# Design review of an antibody Fv against a glutaredoxin family protein

The starting design is an antibody Fv modelled against a glutaredoxin family protein from Pseudomonadota. All structures and binding effects described here are computed, not measured.

Target: MTQANTPHILIYSTPACPDCRALKAWLSQHGIAFEERDLTDPKISAEAKSRTGVRVAPITIIGNEVFYGTFASQKPGLMKVLGLQ

Starting design: VH: QVQLQQSGPRLVRPSQTLSLTCAISGDSISKSLYIGSWIRQSPSRGLEWLGRTFGNPDGENDYAVSVKSRITVNPDTSRNQFTLQLNSVTPEDTALYYCAREIIINPESLSPFFAYWGQGTLVTVSS VL: QSALTQPASVSGSPGQSITISCTGTSSDDRLLEELNWYQQHPDKAPKVLLYEVSKRPSGVSSRFSGSKSGNTASLTISGLQAEDQADYHCSSPLNDDTWVFGGGTKLTVL

The two are predicted to dock like this:
Amino acid sequence: MTQANTPHILIYSTPACPDCRALKAWLSQHGIAFEERDLTDPKISAEAKSRTGVRVAPITIIGNEVFYGTFASQKPGLMKVLGLQ
Amino acid sequence: QVQLQQSGPRLVRPSQTLSLTCAISGDSISKSLYIGSWIRQSPSRGLEWLGRTFGNPDGENDYAVSVKSRITVNPDTSRNQFTLQLNSVTPEDTALYYCAREIIINPESLSPFFAYWGQGTLVTVSS
Amino acid sequence: QSALTQPASVSGSPGQSITISCTGTSSDDRLLEELNWYQQHPDKAPKVLLYEVSKRPSGVSSRFSGSKSGNTASLTISGLQAEDQADYHCSSPLNDDTWVFGGGTKLTVL
């Protein structure tokens, strides 16, 4: 839920990324807001590396938690942190 | 309050490995967003960034080209520390060594900076 | 031979404004966009004054301001005080995920 006290959610993505689209669609389906930054911009790519040590979309940051890899691989951890289940 | 406390030997002989430790209080290196860096300072070269490691265990460390073949920086999450190892040292590695924490302030900026620094350790490389 | 060049020294009197320059010598996209400034007193670690050219972290006096024009970034210290006497370093992250520092500028307050 994106109710009061939900931590800020940041997603690093690219336009041609099926897992990114699946991730964003899933969050939107649950009414969860997020900020998106486009990894095709070299400055955003450098930012993602400087935060997480990785550059490959999608990357999800919630509070102090980082999730990366396919949407399927991120989903169990995202459900836990977001209180979905 | 975040503090970085350095430790390690101050005299190292040529060809040996320089090893330093940076202990963190008021923060946790196990946070996936933690970034620990080593920076040294000498009269001839000024401040010189050496490398960084990440709290994210899959993060790829970055190292300065000048030392890349000789350097390792590793987190030690069980002790809330990170370390520098610089192999095959010469007298040119004599310097004041600092650890530092690199941060990006969300959401105001995309740009990192070194927000916290250790006290510095002067390492002399000499026979 | 650093990608960032600073004058070796500058001086000023209490109450004056002074400017310290940092000139980029490479075409790196981040060099003059993400530039930091650090103050270092004798026997102390550097302390960040500015990041992203002109942004101040919490707790840094508004007497410190930053700007850029062309290939040169500038740190301006207004209302110069005795405790401003220190070394000043510019620094930037680079496209290859490394960092560079300028050679440093010694500020003397007369």

HC and LC mark the binder's heavy and light chains, and numbering is sequential along each chain.

The Fv sits over the end of a target helix and the following loop, from Ala46 to Arg55. CDR-H2 covers target Lys49, Ser50, Thr52 and Gly53 and reaches Tyr68 on a strand. CDR-H1 rests on target Val66 and Arg51, CDR-H3 meets Arg37, Glu47 and Arg51, and the LC touches Ala46, Lys49 and Arg55. Each mutant is compared with the working design, the best so far.

## HC proline 107 to tryptophan

HC Pro107, in CDR-H3, only grazes target Arg37. With tryptophan, predicted binding is essentially unchanged, and the substitution is not kept. The indole lies against target His8, Leu10, Arg51 and Ile61, but packing on target Lys49 and Ala46 is lost elsewhere, which may cancel the gain.

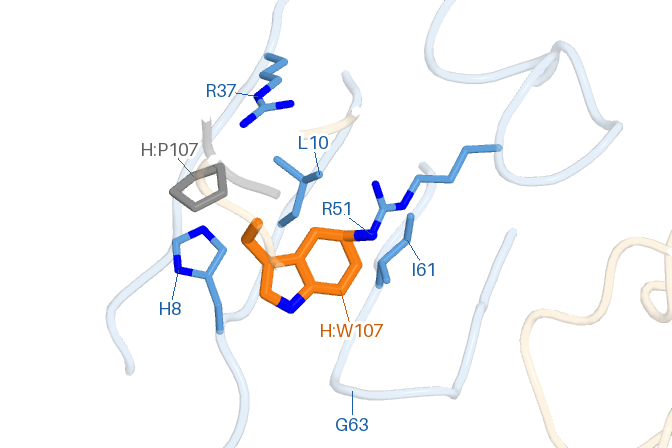
HC proline 107 to tryptophan near target His8, Leu10, Arg51 and Ile61, with the old side chain gray, the new one orange and target residues blue. In every panel, a dashed line is a polar contact in that particular model; the discussion ignores those that don't recur across predictions.

## HC phenylalanine 54 to asparagine, aspartate 58 to valine and proline 107 to tryptophan

The same tryptophan now accompanies two CDR-H2 substitutions. HC Phe54 covers target Lys49, Ser50, Thr52 and Gly53, while HC Asp58 hydrogen-bonds to target Tyr68. The mutant ranks worse and has no reliable pose. Losing the ring or the hydrogen bond could be responsible.

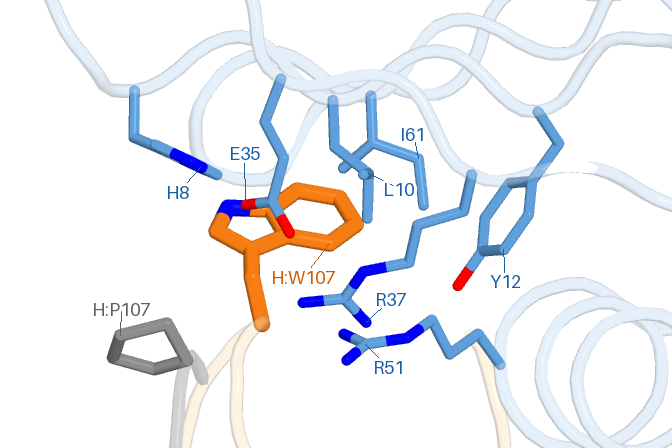
HC proline 107 to tryptophan, overlaid on the starting pose near target His8, Arg37 and Arg51.

## HC isoleucine 103 to leucine and asparagine 106 to aspartate, with LC leucine 31 to phenylalanine

In CDR-H3, HC Asn106 hydrogen-bonds to target Arg51; HC Ile103 and LC Leu31 make no lasting target contact. Predicted binding is weaker. Aspartate could in principle pair with arginine, but the pose is too uncertain to explain the result.

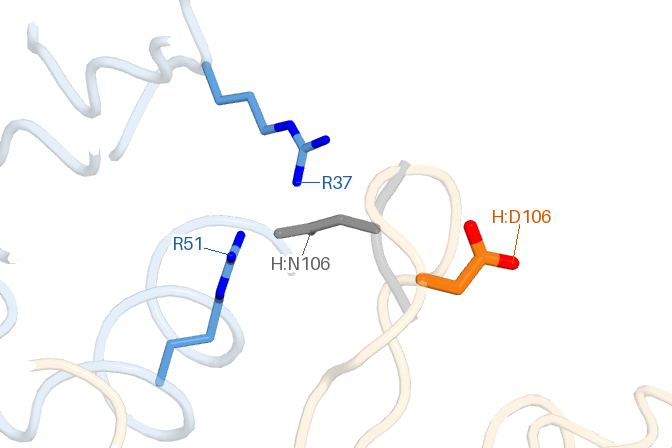
HC asparagine 106 to aspartate beside target Arg37 and Arg51.

## HC phenylalanine 54 to leucine

This substitution changes only the ring covering the end of the target helix. The predicted effect is negative. The mutant cannot be placed confidently, but a branched side chain probably covers target Thr52 and Gly53 less well than a flat ring.

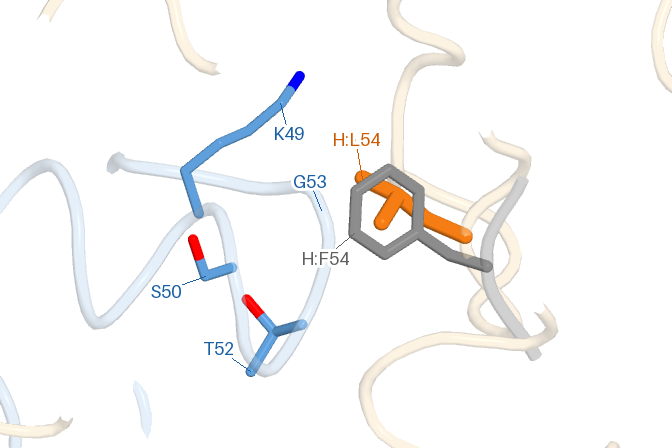
HC phenylalanine 54 to leucine, overlaid on the starting pose near target Lys49, Ser50, Thr52 and Gly53.

## HC glutamate 60 to arginine

HC Glu60, in CDR-H2, hydrogen-bonds through its backbone to target Lys49 and Gly53. The arginine mutant is predicted to bind more weakly. Its contacts are unresolved, though repulsion from target Lys49 and Arg55 is a plausible cause.

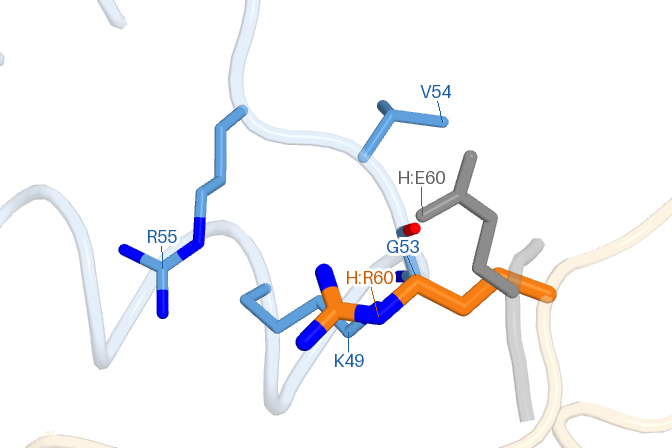
HC glutamate 60 to arginine, overlaid on the starting pose near target Lys49, Gly53 and Arg55.

## HC serine 32 to phenylalanine and leucine 110 to tyrosine, with LC aspartate 97 to tryptophan

HC Ser32 touches target Val66, and HC Leu110 rests on target Arg37 and Glu47. LC Asp97, in CDR-L3, contacts target Lys49 and forms a salt bridge with Arg55. Predicted binding is reduced, and no dependable pose emerges. The added rings may together crowd the interface.

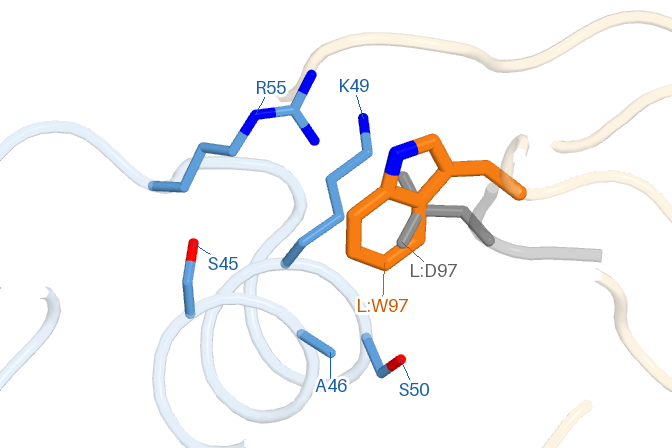
LC aspartate 97 to tryptophan near target Ala46, Lys49, Ser50 and Arg55.

## HC lysine 31 to threonine

HC Lys31, in CDR-H1, has no persistent target contact. Threonine here ranks worse. The pose is uncertain, and the contacts offer no explanation.

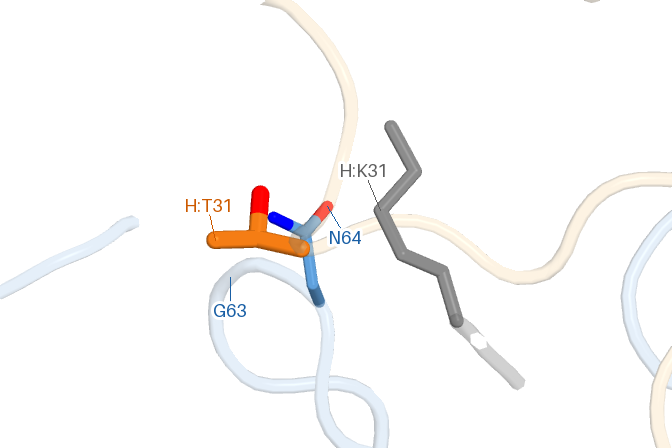
HC lysine 31 to threonine, overlaid on the starting pose near target Gly63 and Asn64.

## HC phenylalanine 54 to leucine, glutamate 60 to glutamine and proline 112 to asparagine

HC Phe54 and Glu60 both meet target Lys49 and Gly53, while HC Pro112 in CDR-H3 brushes target Ser50. Predicted binding is weaker, with no trustworthy placement. The leucine, already unfavorable alone, may be enough to explain this.

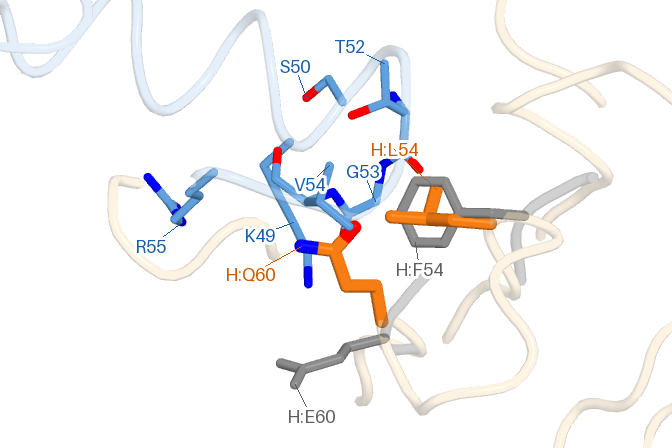
HC phenylalanine 54 to leucine and glutamate 60 to glutamine, overlaid on the starting pose near target Lys49, Gly53 and Arg55.

## HC serine 32 to tyrosine, leucine 33 to tyrosine and glutamate 60 to aspartate

HC Ser32 and Leu33 lie against target Val66, the leucine also reaching Arg51, and HC Glu60 holds target Lys49 and Gly53. This combination ranks worse. Its geometry is unclear, so extra bulk in CDR-H1 and the shorter acid both remain possible causes.

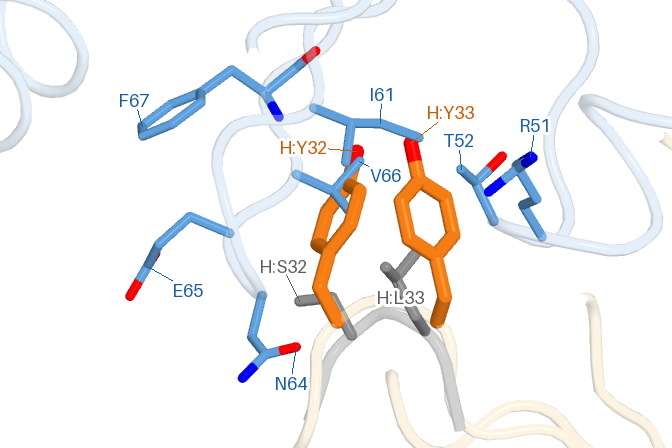
HC serine 32 and leucine 33 to tyrosine, overlaid on the starting pose near target Arg51, Asn64 and Val66.

## HC leucine 33 to phenylalanine, glycine 59 to leucine and leucine 110 to tyrosine

HC Leu33 contacts target Arg51 and Val66, HC Gly59 in CDR-H2 skims target Thr52 and Gly53, and HC Leu110 meets target Arg37 and Glu47. The predicted effect is negative. Every side chain grows, suggesting crowding, but there is no firm pose to check.

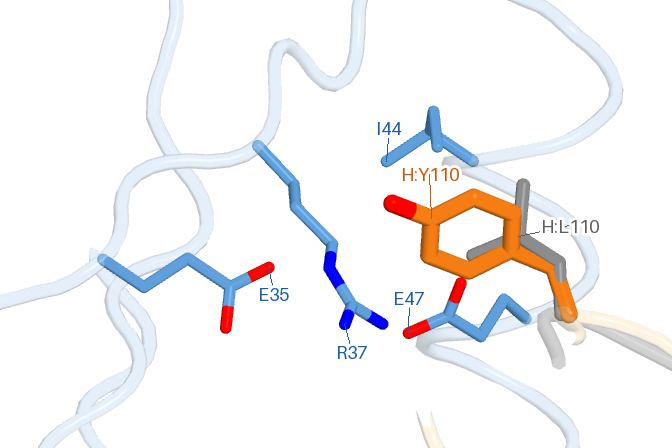
HC leucine 110 to tyrosine, overlaid on the starting pose near target Arg37 and Glu47.

## HC glycine 55 to serine and asparagine 56 to leucine, with LC aspartate 97 to tyrosine

In CDR-H2, HC Gly55 makes no stable contact, while HC Asn56 hydrogen-bonds to target Tyr68 and the Thr52 backbone. LC Asp97 touches target Lys49 and pairs with Arg55. This mutant is predicted to bind more tightly and becomes the working design.

HC Leu56 nestles against target Thr52, Val66 and Tyr68, LC Tyr97 lies on target Ala46 and Lys49, and HC Ser55 stays unengaged. HC Leu33 gains a backbone hydrogen bond with target Asn64, and HC Glu60 a salt bridge with target Lys49. Meanwhile HC Ser32, Phe54 and Asn106 lose their respective contacts with target Val66, Lys49 and Arg51. Nonpolar packing may suit these patches better than the polar bonds it replaces, although no substitution can be credited alone.

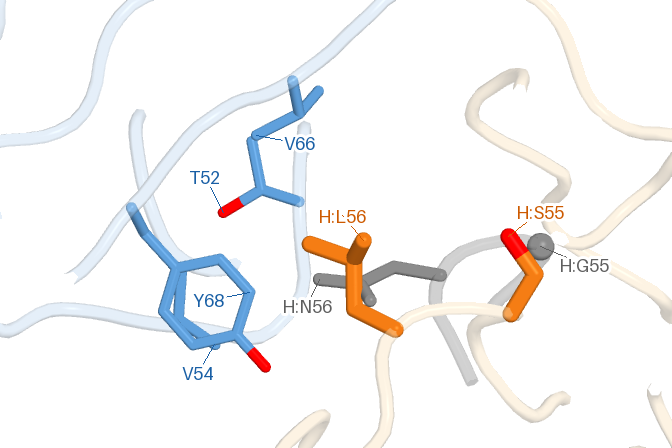
HC asparagine 56 to leucine and glycine 55 to serine near target Thr52, Val66 and Tyr68.

## HC glutamate 60 to glutamine

HC Glu60 now forms salt bridges with target Lys49 and Arg55. With glutamine, predicted binding is reduced. The backbone hydrogen bonds survive and LC Tyr97 gains a hydrogen bond to target Arg55, but the salt bridges disappear. Because glutamine is similar in size, the missing charge is the likely cause.

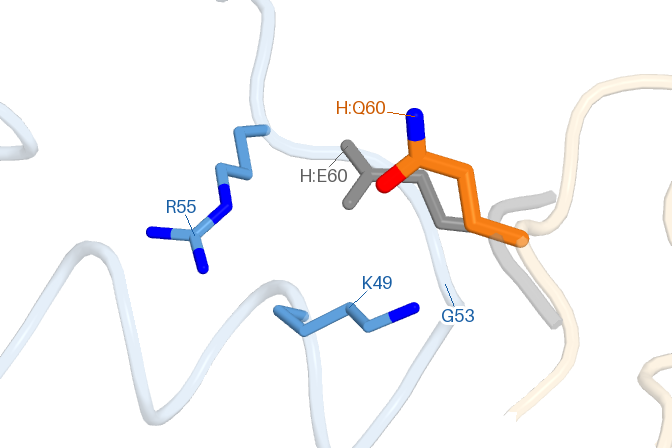
HC glutamate 60 to glutamine beside target Lys49, Gly53 and Arg55.

## HC asparagine 61 to tyrosine, glutamate 108 to tryptophan and leucine 110 to glutamate

HC Asn61 lightly touches target Lys49. In CDR-H3, HC Glu108 sits near the similarly charged target Glu35, and HC Leu110 leans on target Glu47 and Arg51. The mutant ranks far worse and lacks a credible pose. Placing an acid beside target Glu47 may contribute, as may either new ring.

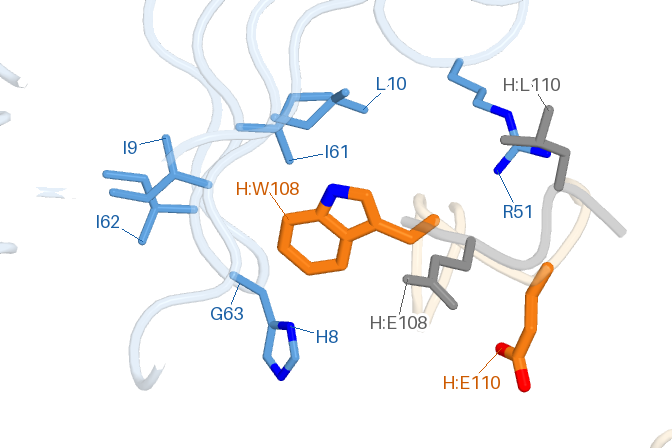
HC glutamate 108 to tryptophan and leucine 110 to glutamate, with target His8, Leu10, Arg51 and Ile61.

## HC glycine 59 to alanine

HC Gly59 just reaches target Gly53 and Val54. With alanine, predicted binding is far stronger, and the substitution joins the working design. HC Ala59 settles against target Gly53. HC Asn106 regains its hydrogen bond to target Arg51, and HC Glu108 no longer sits close to target Glu35, although HC Glu60 loses its salt bridge to target Lys49. The methyl group probably fills a small gap and may also stiffen the loop.

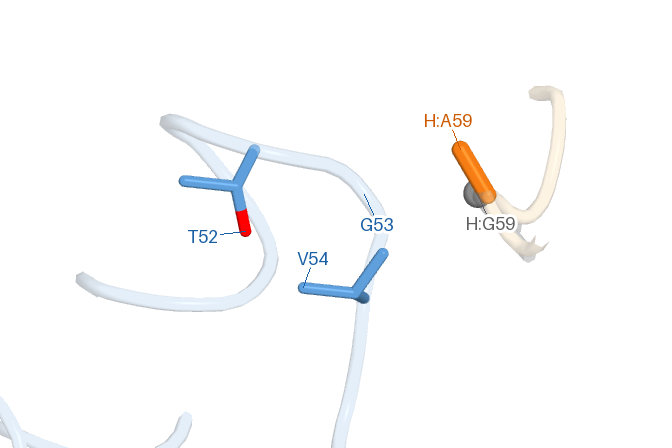
HC glycine 59 to alanine beside target Thr52, Gly53 and Val54.

## HC leucine 110 to glycine

HC Leu110 now makes only glancing contact with target Arg37, Glu47 and Arg51. The glycine mutant is predicted to bind more weakly. Only a faint contact with target Arg51 remains, and HC Pro107 comes off target His8, suggesting that leucine helps hold CDR-H3 in shape.

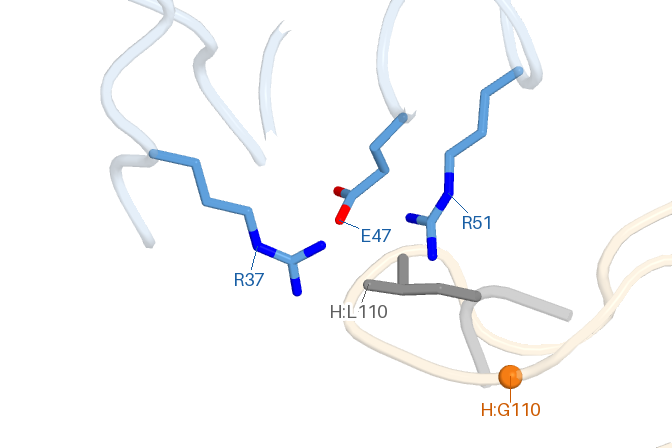
HC leucine 110 to glycine near target Arg37, Glu47 and Arg51.

## The final design and what the target favors

The best design carries HC glycine 55 to serine, asparagine 56 to leucine and glycine 59 to alanine, plus LC aspartate 97 to tyrosine. It ranks far better than the start, and its interface is predicted with moderate confidence.

Final design: VH: QVQLQQSGPRLVRPSQTLSLTCAISGDSISKSLYIGSWIRQSPSRGLEWLGRTFSLPDAENDYAVSVKSRITVNPDTSRNQFTLQLNSVTPEDTALYYCAREIIINPESLSPFFAYWGQGTLVTVSS VL: QSALTQPASVSGSPGQSITISCTGTSSDDRLLEELNWYQQHPDKAPKVLLYEVSKRPSGVSSRFSGSKSGNTASLTISGLQAEDQADYHCSSPLNDYTWVFGGGTKLTVL

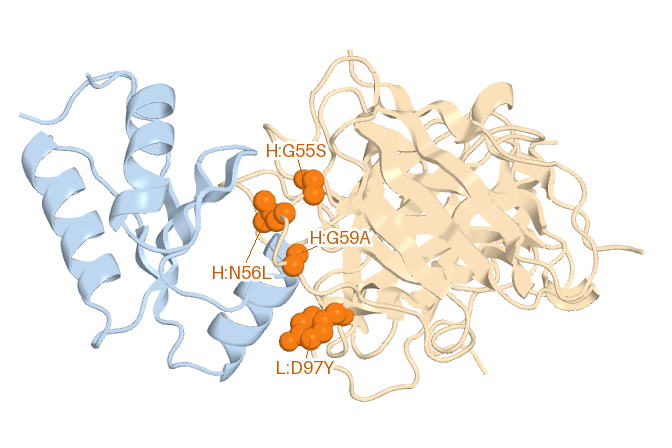
The final complex, with the target pale blue, the binder pale orange and side chains that differ from the start as orange spheres.

The predictions favor a CDR-H2 fitted closely around target Thr52 and Gly53. Single substitutions support an aromatic ring at HC 54, a small alanine at HC 59 and a negatively charged glutamate at HC 60, facing target Arg55. Leucine at HC 56, against target Val66 and Tyr68, and tyrosine at LC 97, along the target helix, are supported only as a set with HC Ser55.

Around this core, the model retains HC Asp58 on target Tyr68, HC Asp62 on target Lys49, HC Leu33 on target Val66, and HC Ile104 and Asn106 on target Arg51.

The predictions argue against replacing the ring at HC 54 or neutralizing or reversing the charge at HC 60. Mutants adding several aromatic residues at once also fare poorly. Even HC Lys31 and Leu110 are best kept, since sparse contact does not make a position free to change.